# Antibody Fv variants against the RelE/StbE replicon stabilization toxin

Target, the RelE/StbE replicon stabilization toxin: MEITPLSDFQIAETQTFQKAKTKLDDKLYKKITNIAYPQLRINPFFGHNIKKLKGEFEGVYRYRFGNYRLFYTIEKEKIIVAILDIKHRQKAYD

Starting Fv, with the heavy and light chains each numbered sequentially: VH: QVQLVQSGAEVKKPGASVKVSCKASGYTFTYHDMNWVRQAPRQGLEWMGIIDPYMGVTRYAQKFKDRVTMTRDTSTSTVYMELSSLRSEDTAVYYCARADNIDNWLKLDYWGQGTLVTVSS VL: DIVMTQTPLSLSVTPGQPASISCRSSESLLDYDGDILLYWYLHKPGQPPQLLIYLASNRASGVPDRFSGSGSGTDFTLKISRVEAEDVGVYYCMQGYQLSLTFGGGTKVEIK

Modelled complex:
Amino acid sequence: MEITPLSDFQIAETQTFQKAKTKLDDKLYKKITNIAYPQLRINPFFGHNIKKLKGEFEGVYRYRFGNYRLFYTIEKEKIIVAILDIKHRQKAYD
Amino acid sequence: QVQLVQSGAEVKKPGASVKVSCKASGYTFTYHDMNWVRQAPRQGLEWMGIIDPYMGVTRYAQKFKDRVTMTRDTSTSTVYMELSSLRSEDTAVYYCARADNIDNWLKLDYWGQGTLVTVSS
Amino acid sequence: DIVMTQTPLSLSVTPGQPASISCRSSESLLDYDGDILLYWYLHKPGQPPQLLIYLASNRASGVPDRFSGSGSGTDFTLKISRVEAEDVGVYYCMQGYQLSLTFGGGTKVEIK
């Protein structure tokens, strides 16, 4: 089945991300919501800043911006992007 | 040792369809997006679309969106491009091209050998 | 779609001499992180296209250092410091900033 998004994806922040979010300052979270989320709502599958993870993390995507990596999964049938975690680039793949 | 091996040349009449295959080896098939690019005689390269072989999701160039379908078979590590309602201007060499999604952006690092599709009456 | 314009359409170069190819995009290819989403490919006769340069200035693996890319924003240049017989073919720039991916019209390089 070809999936051409006719509407924006819904962003859903997971419990794991809610924990990570408590450690972010407000400026960083505003950048996530103002920059990353709009792009992911339009196209979470393809982009120059999107990487697909491998191995035990197969099915997880990473959105790169600045020094941070935002990790998510896609529930394409429900048109949902589930935000899993955010990490600094030095520790993003540990 | 990454290899993309495409199906053989085809001759078609206007109005028919063609389905070109691209078999991948030497890497984990689902980790890299696959693109299709064509070149008509005496013309430049033209991007047709991209498929995510893990999710099966596609995005097509506007020019082809009503006539192209890209699919994959993960059990054989093969992607397919089907172009319908063929016209003479669809005569071209069709290439599959892998995107390097591991370390970088949408660079097309490995290409298949090409498949000539000739559309003639 | 982002339009990519290449000049010249063809070059005839004496072996050992430099060559320079220009590419211009209709929109900036600079992303949020400062990367320039421009790529160069060489299409040699009888072979599939091959990647030469990624992110405007990085040489792909196995590409000789006589090839160099530069530019920013909307203006880009591929230089070959000393053209060799094996460099004959058609050179294409491509933008990777957005889908649809789009190519320049190509520059044919020949030895005279």

All structures and outcomes here were predicted, and none rests on a binding measurement.

## 1. Heavy V57F, heavy D109E and light L99V

Heavy V57 lay against target F45 and light L99 against target F46, while heavy D109 had no steady contact. With all three replaced, the prediction was about level, and the start remained the current lead. Heavy F57 additionally reached target I74 and K76, and light V99 still met target F46.

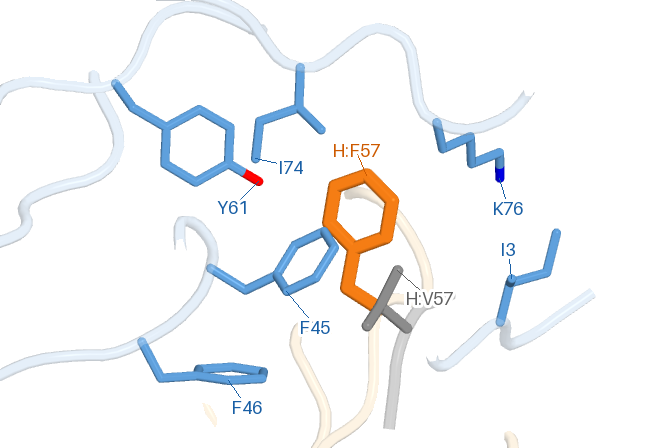
Heavy V57F near target F45, I74 and K76, with the old side chain gray, the new one orange and target residues blue. These views use one predicted model apiece and draw its polar contacts as dashes; the discussion ignores those that don't recur across predictions.

## 2. Heavy I50L

Heavy I50 rested on target F46. The leucine design came out far behind in the prediction and could not be placed confidently on the target. Since the two side chains are equal in size, the fit probably depended on where they branch.

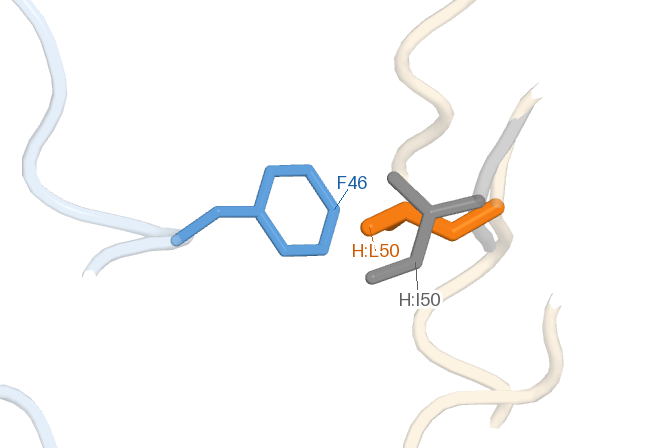
Heavy I50L, laid onto the earlier design's pose beside target F46.

## 3. Heavy D52L

Heavy D52 formed a salt bridge with target K52, hydrogen-bonded to target Y61 and touched target F46. The predicted effect of leucine was strongly negative. No reliable pose emerged, plausibly because leucine can supply neither polar interaction.

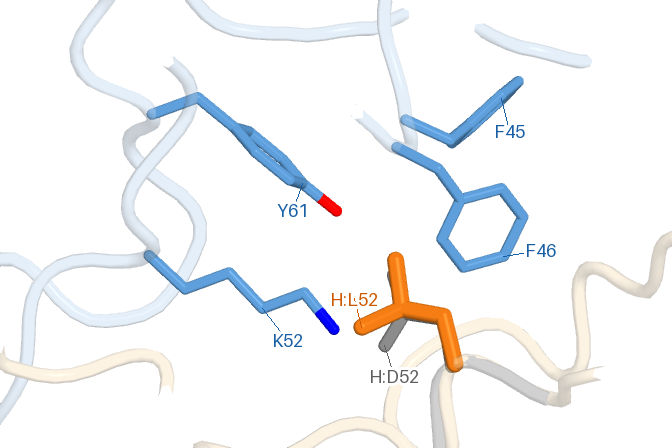
Heavy D52L, laid onto the earlier design's pose near target F46, K52 and Y61.

## 4. Light D35Y

Light D35 was one of three CDR-L1 aspartates paired with target R64. Tyrosine was computed to be favorable, and this design became the current lead. The ring lay against R64, while heavy V57, W105 and L106 gained contacts with target K76, I50 and H48, respectively. With other acids nearby, the lost charge may have been redundant.

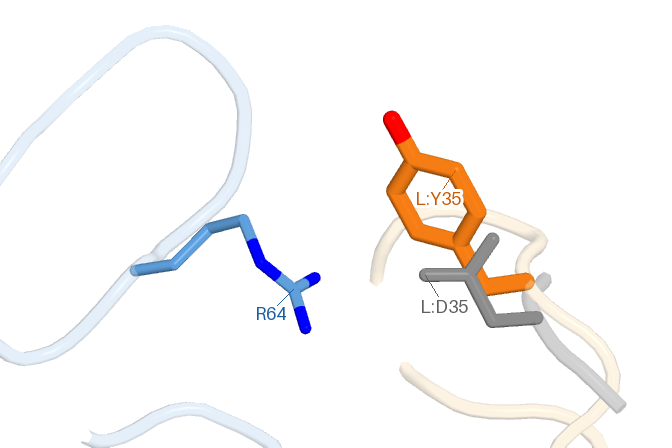
Light D35Y beside target R64.

## 5. Heavy D52L

In the new lead, heavy D52 still engaged target F46, K52 and Y61. Its replacement again fell far behind in the prediction, with no trustworthy pose. The light-chain tyrosine apparently could not compensate for removing this carboxylate.

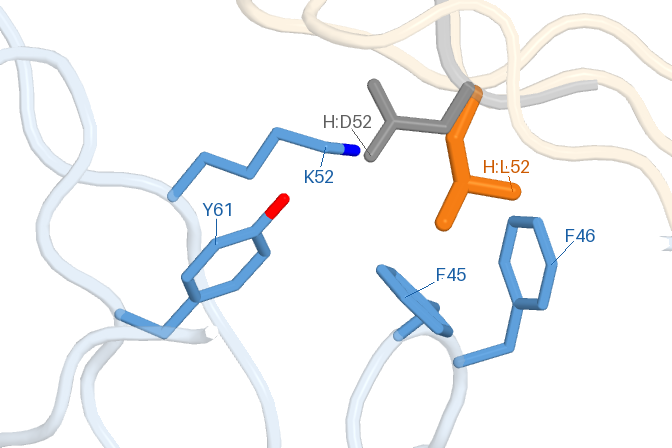
Heavy D52L, superimposed on the earlier design's pose near target F46, K52 and Y61.

## 6. Heavy T58Y

Heavy T58 only grazed target E2 and F46. Tyrosine left the prediction essentially unchanged and was not kept. It touched target M1 and E2 and hydrogen-bonded to the backbone of each, so added contacts alone did not ensure a gain.

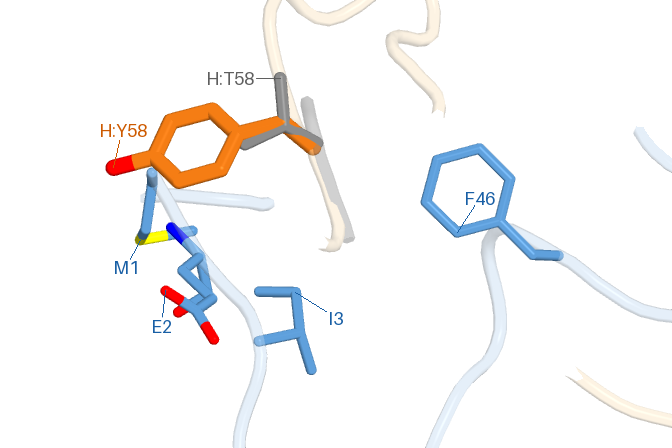
Heavy T58Y with target M1, E2, I3 and F46.

## 7. Heavy I102E

Heavy I102, in CDR-H3, made marginal contact with target K51. The glutamate design came out ahead in the prediction and became the current lead. Heavy E102 formed a salt bridge with target K54, and heavy N104 settled against target I50 and K51, although a few contacts elsewhere lapsed. An acid probably suited this lysine-rich stretch better than a hydrocarbon.

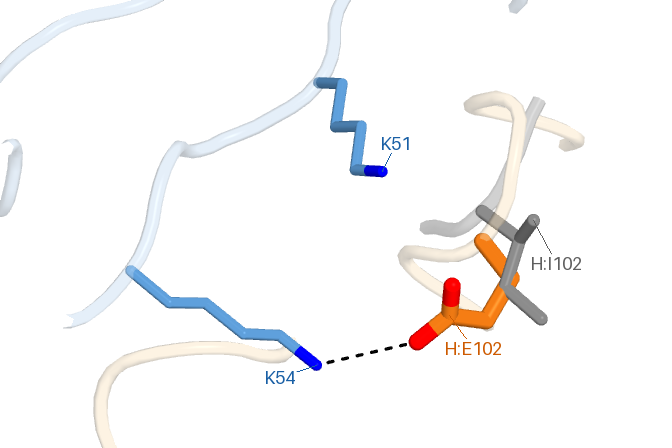
Heavy I102E with target K51 and K54.

## 8. Heavy V57W

Heavy V57 sat against target F45. Tryptophan was computed to be unfavorable and was dropped. It spread across target I3, F45, F46 and K76, but heavy Y31 lost contacts with target G55 and E58, and heavy Y54 with target G59. The bulky indole may have displaced the neighboring loops.

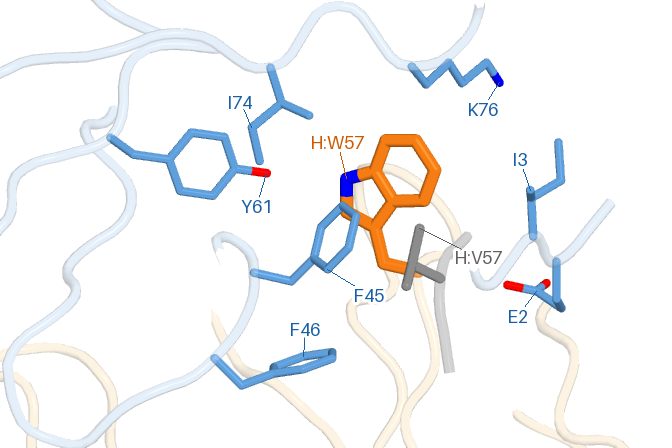
Heavy V57W among target I3, F45, F46 and K76.

## 9. Heavy T58Y

With heavy E102 in place, heavy T58 still only brushed target E2 and F46. This time the predicted effect of tyrosine was positive, and it joined the current lead. Heavy Y58 touched target M1 and E2 and made main-chain hydrogen bonds with target M1 and I3, while heavy V57 and R59 also reached I3. That engagement of I3, not seen in design 6, may explain the difference.

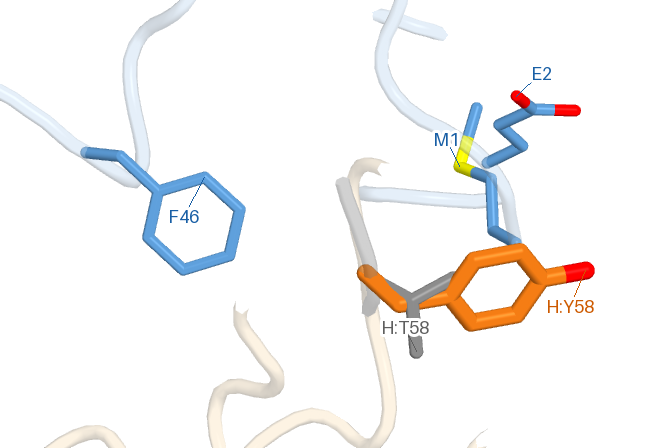
Heavy T58Y near target M1, E2 and F46.

## 10. Heavy Y31S, V57K and Y58T

Heavy Y31 contacted target K54, G55 and E58; heavy V57 spanned target M1, I3, F45, F46 and K76; and heavy Y58 paired with the target's N-terminus. Together, the replacements were computed to be highly unfavorable. Heavy S31 kept target K54 and bonded to the backbone of target L53, but heavy K57 retained only the two phenylalanines, and heavy T58 lost the backbone pairing. Releasing the N-terminus probably contributed, though no replacement could be blamed alone.

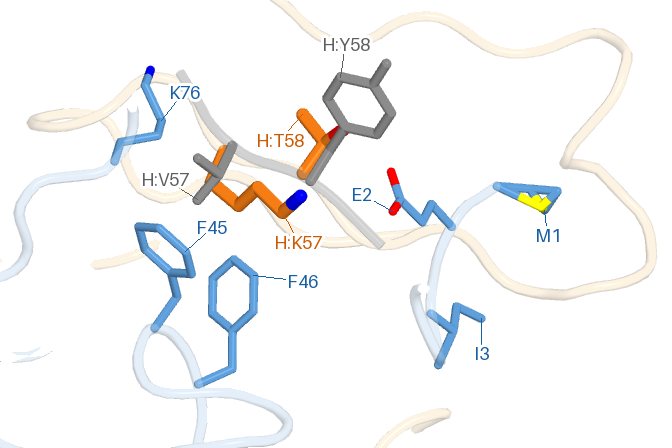
Heavy V57K and Y58T with target M1, E2, I3, F45, F46 and K76.

## 11. Heavy N104G, light G96A and light L99V

Heavy N104 hydrogen-bonded to the backbone of target G47 and I50, light G96 skimmed target H48, and light L99 met target F46. The combination came out ahead in the prediction and became the current lead. Heavy G104 had no steady contact, and both light positions kept their partners. Heavy W105 gained target H48, and heavy T30 a backbone hydrogen bond to target K52. The loops may have settled differently, but the credit could not be divided.

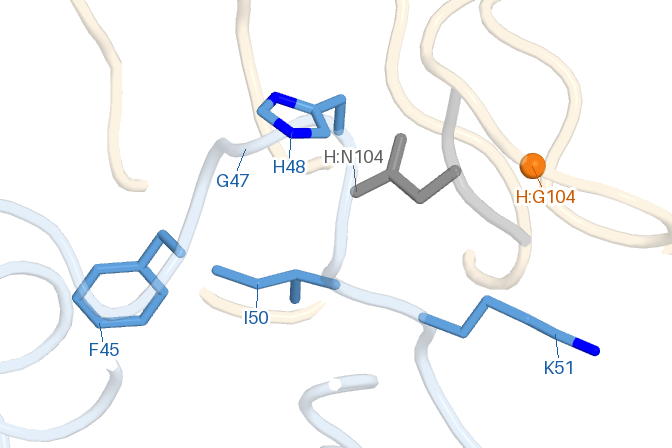
Heavy N104G near target G47, H48, I50 and K51.

## 12. Light A96Y

Light A96 scarcely reached target H48. Tyrosine had a negative predicted effect and was not retained. Its own contact was just as faint and did not explain the result. Heavy N101 and E102 lost interactions with target K52 and K51, respectively, suggesting that the ring disturbed CDR-H3.

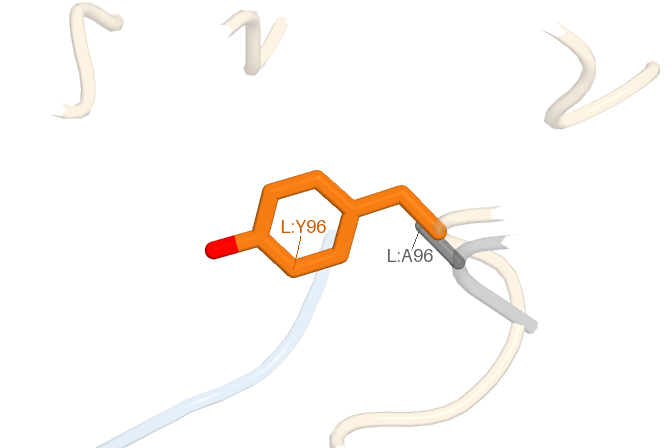
Light A96Y, with no target residue close enough to draw.

## 13. Heavy D52L

Heavy D52 continued to link target K52 and Y61 beside target F46. Leucine was once more computed to be strongly unfavorable. Here it was modelled against target F46 and K52 without the salt bridge or hydrogen bond, supporting the inference that this site needed polar chemistry.

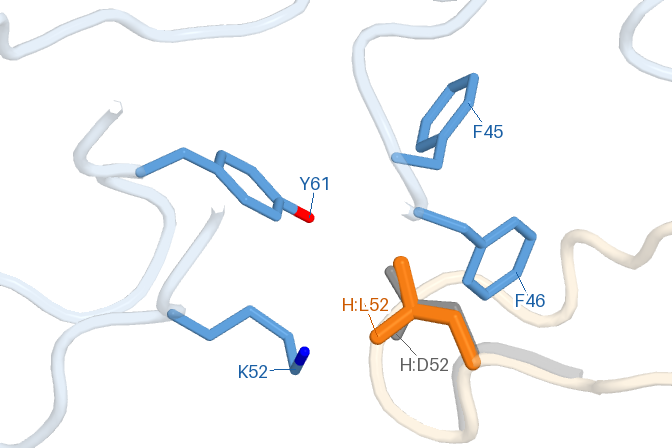
Heavy D52L with target F45, F46, K52 and Y61.

## 14. Heavy Y31W, heavy M55T and light Y32L

Heavy Y31 touched target K54, heavy M55 lay along target F45 and K76, and light Y32 met target I35 and F65. This design finished far behind the current lead in the prediction. Heavy W31 kept its partner, but heavy T55 retained only a backbone hydrogen bond to target K76, light L32 lost target F65, and heavy Y58 released target M1. Reduced hydrophobic coverage was a plausible cause, though the replacements were not tested separately.

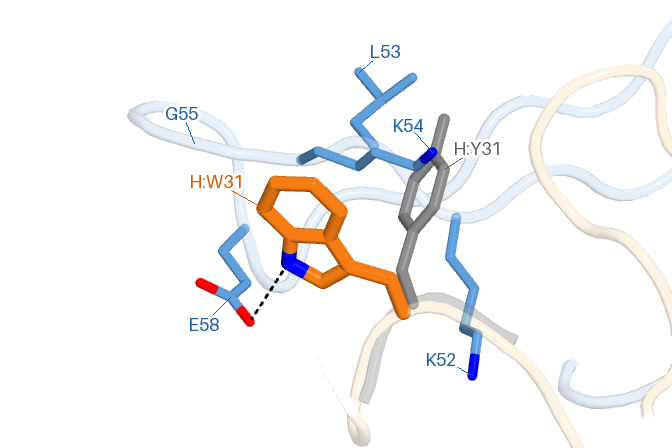
Heavy Y31W near target K52, K54, G55 and E58.

## 15. Heavy G56L

Heavy G56 lay just within reach of target M1. The predicted effect of leucine was neutral, and glycine stayed. Heavy L56 hydrogen-bonded to M1 through the main chain, so its side chain seemed to add little.

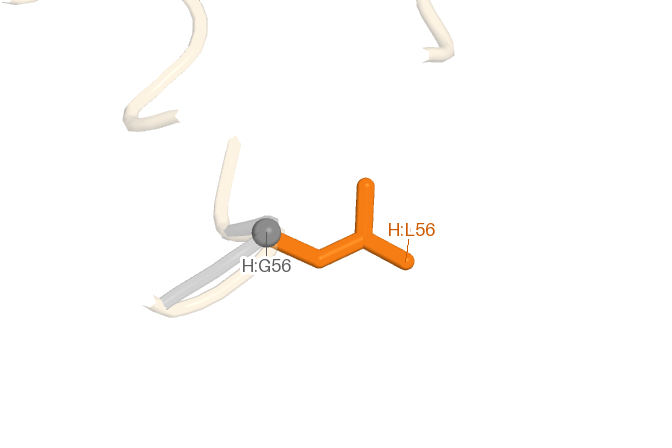
Heavy G56L, with no target residue near enough to show.

## 16. Heavy R59M

Heavy R59 leaned on target P5 and F46. Methionine came out about even in the prediction and was not adopted. It kept target F46 and traded P5 for I3, suggesting that a long side chain mattered more here than charge.

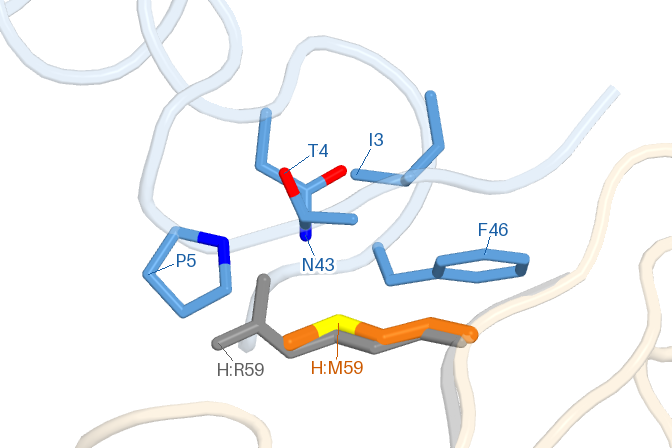
Heavy R59M near target I3, P5 and F46.

## 17. Heavy D33V

Heavy D33 touched target F46 and formed a salt bridge with target K52. Valine came out behind in the prediction. It made no steady contact, and heavy D52 lost its hydrogen bond to target Y61, so the two aspartates probably supported a shared polar network.

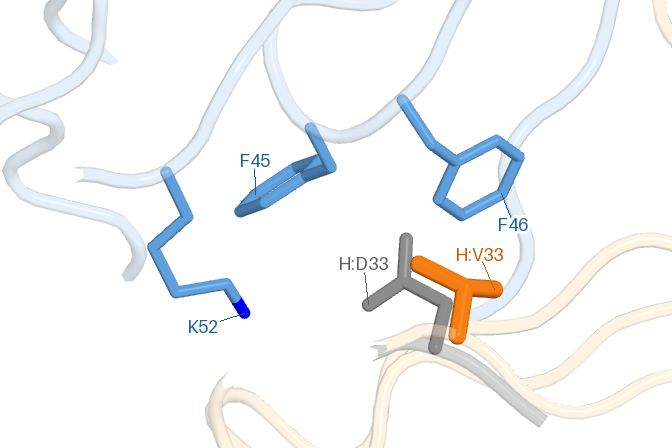
Heavy D33V with target F45, F46 and K52.

## 18. Heavy T30N

Heavy T30 hydrogen-bonded through its backbone to target K52. Asparagine made no appreciable difference to the prediction, and the current lead stood. Heavy N30 only grazed that lysine, implying that the bond was dispensable.

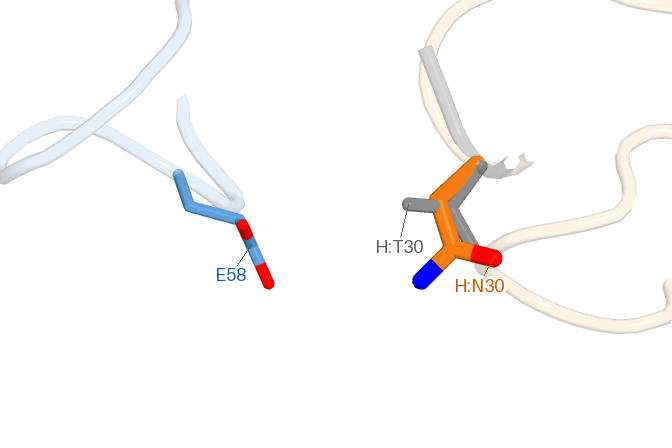
Heavy T30N near target E58.

## What the predictions favor

Design 11 ranked best, far ahead of the start in the prediction. It carried heavy T58Y, I102E and N104G with light D35Y, G96A and L99V.

Its sequence: VH: QVQLVQSGAEVKKPGASVKVSCKASGYTFTYHDMNWVRQAPRQGLEWMGIIDPYMGVYRYAQKFKDRVTMTRDTSTSTVYMELSSLRSEDTAVYYCARADNEDGWLKLDYWGQGTLVTVSS VL: DIVMTQTPLSLSVTPGQPASISCRSSESLLDYDGYILLYWYLHKPGQPPQLLIYLASNRASGVPDRFSGSGSGTDFTLKISRVEAEDVGVYYCMQAYQVSLTFGGGTKVEIK

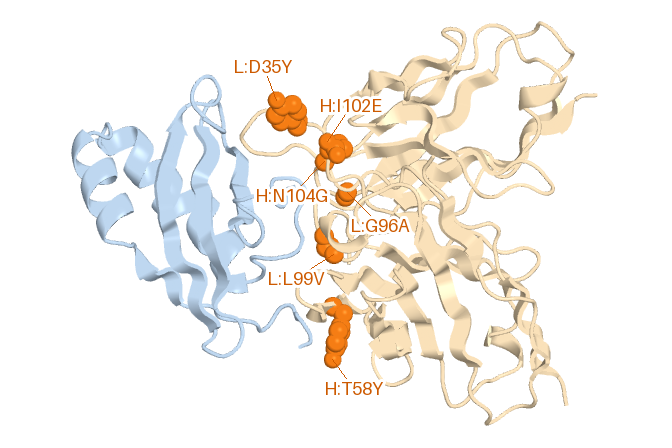
The final complex, with the target pale blue, the binder pale orange and side chains that differ from the start as orange spheres.

The confidently modelled interface centered on target F46 and K52. There the predictions favor aspartates at heavy 33 and 52 to pair with the lysine, and isoleucine at heavy 50 against the ring. They also favor glutamate at heavy 102 facing target K54 and, with that in place, tyrosine at heavy 58 along the target's N-terminus. Tyrosine was preferred at light 35, although its contact with target R64 did not persist in the final model.

Heavy M55 and V57 covered target F45, and light Y32 covered target I35 and F65. Hydrophobic or aromatic side chains appear to suit these sites, though much of that evidence came from combined replacements. Heavy W105 and L106 and light D31, L37 and Y97 surrounded target H48 but were never varied. Heavy 30, 56 and 59 each tolerated the one replacement tried.

The predictions argue against hydrophobic replacements for the two central aspartates, leucine at heavy 50, tryptophan at heavy 57 and tyrosine at light 96.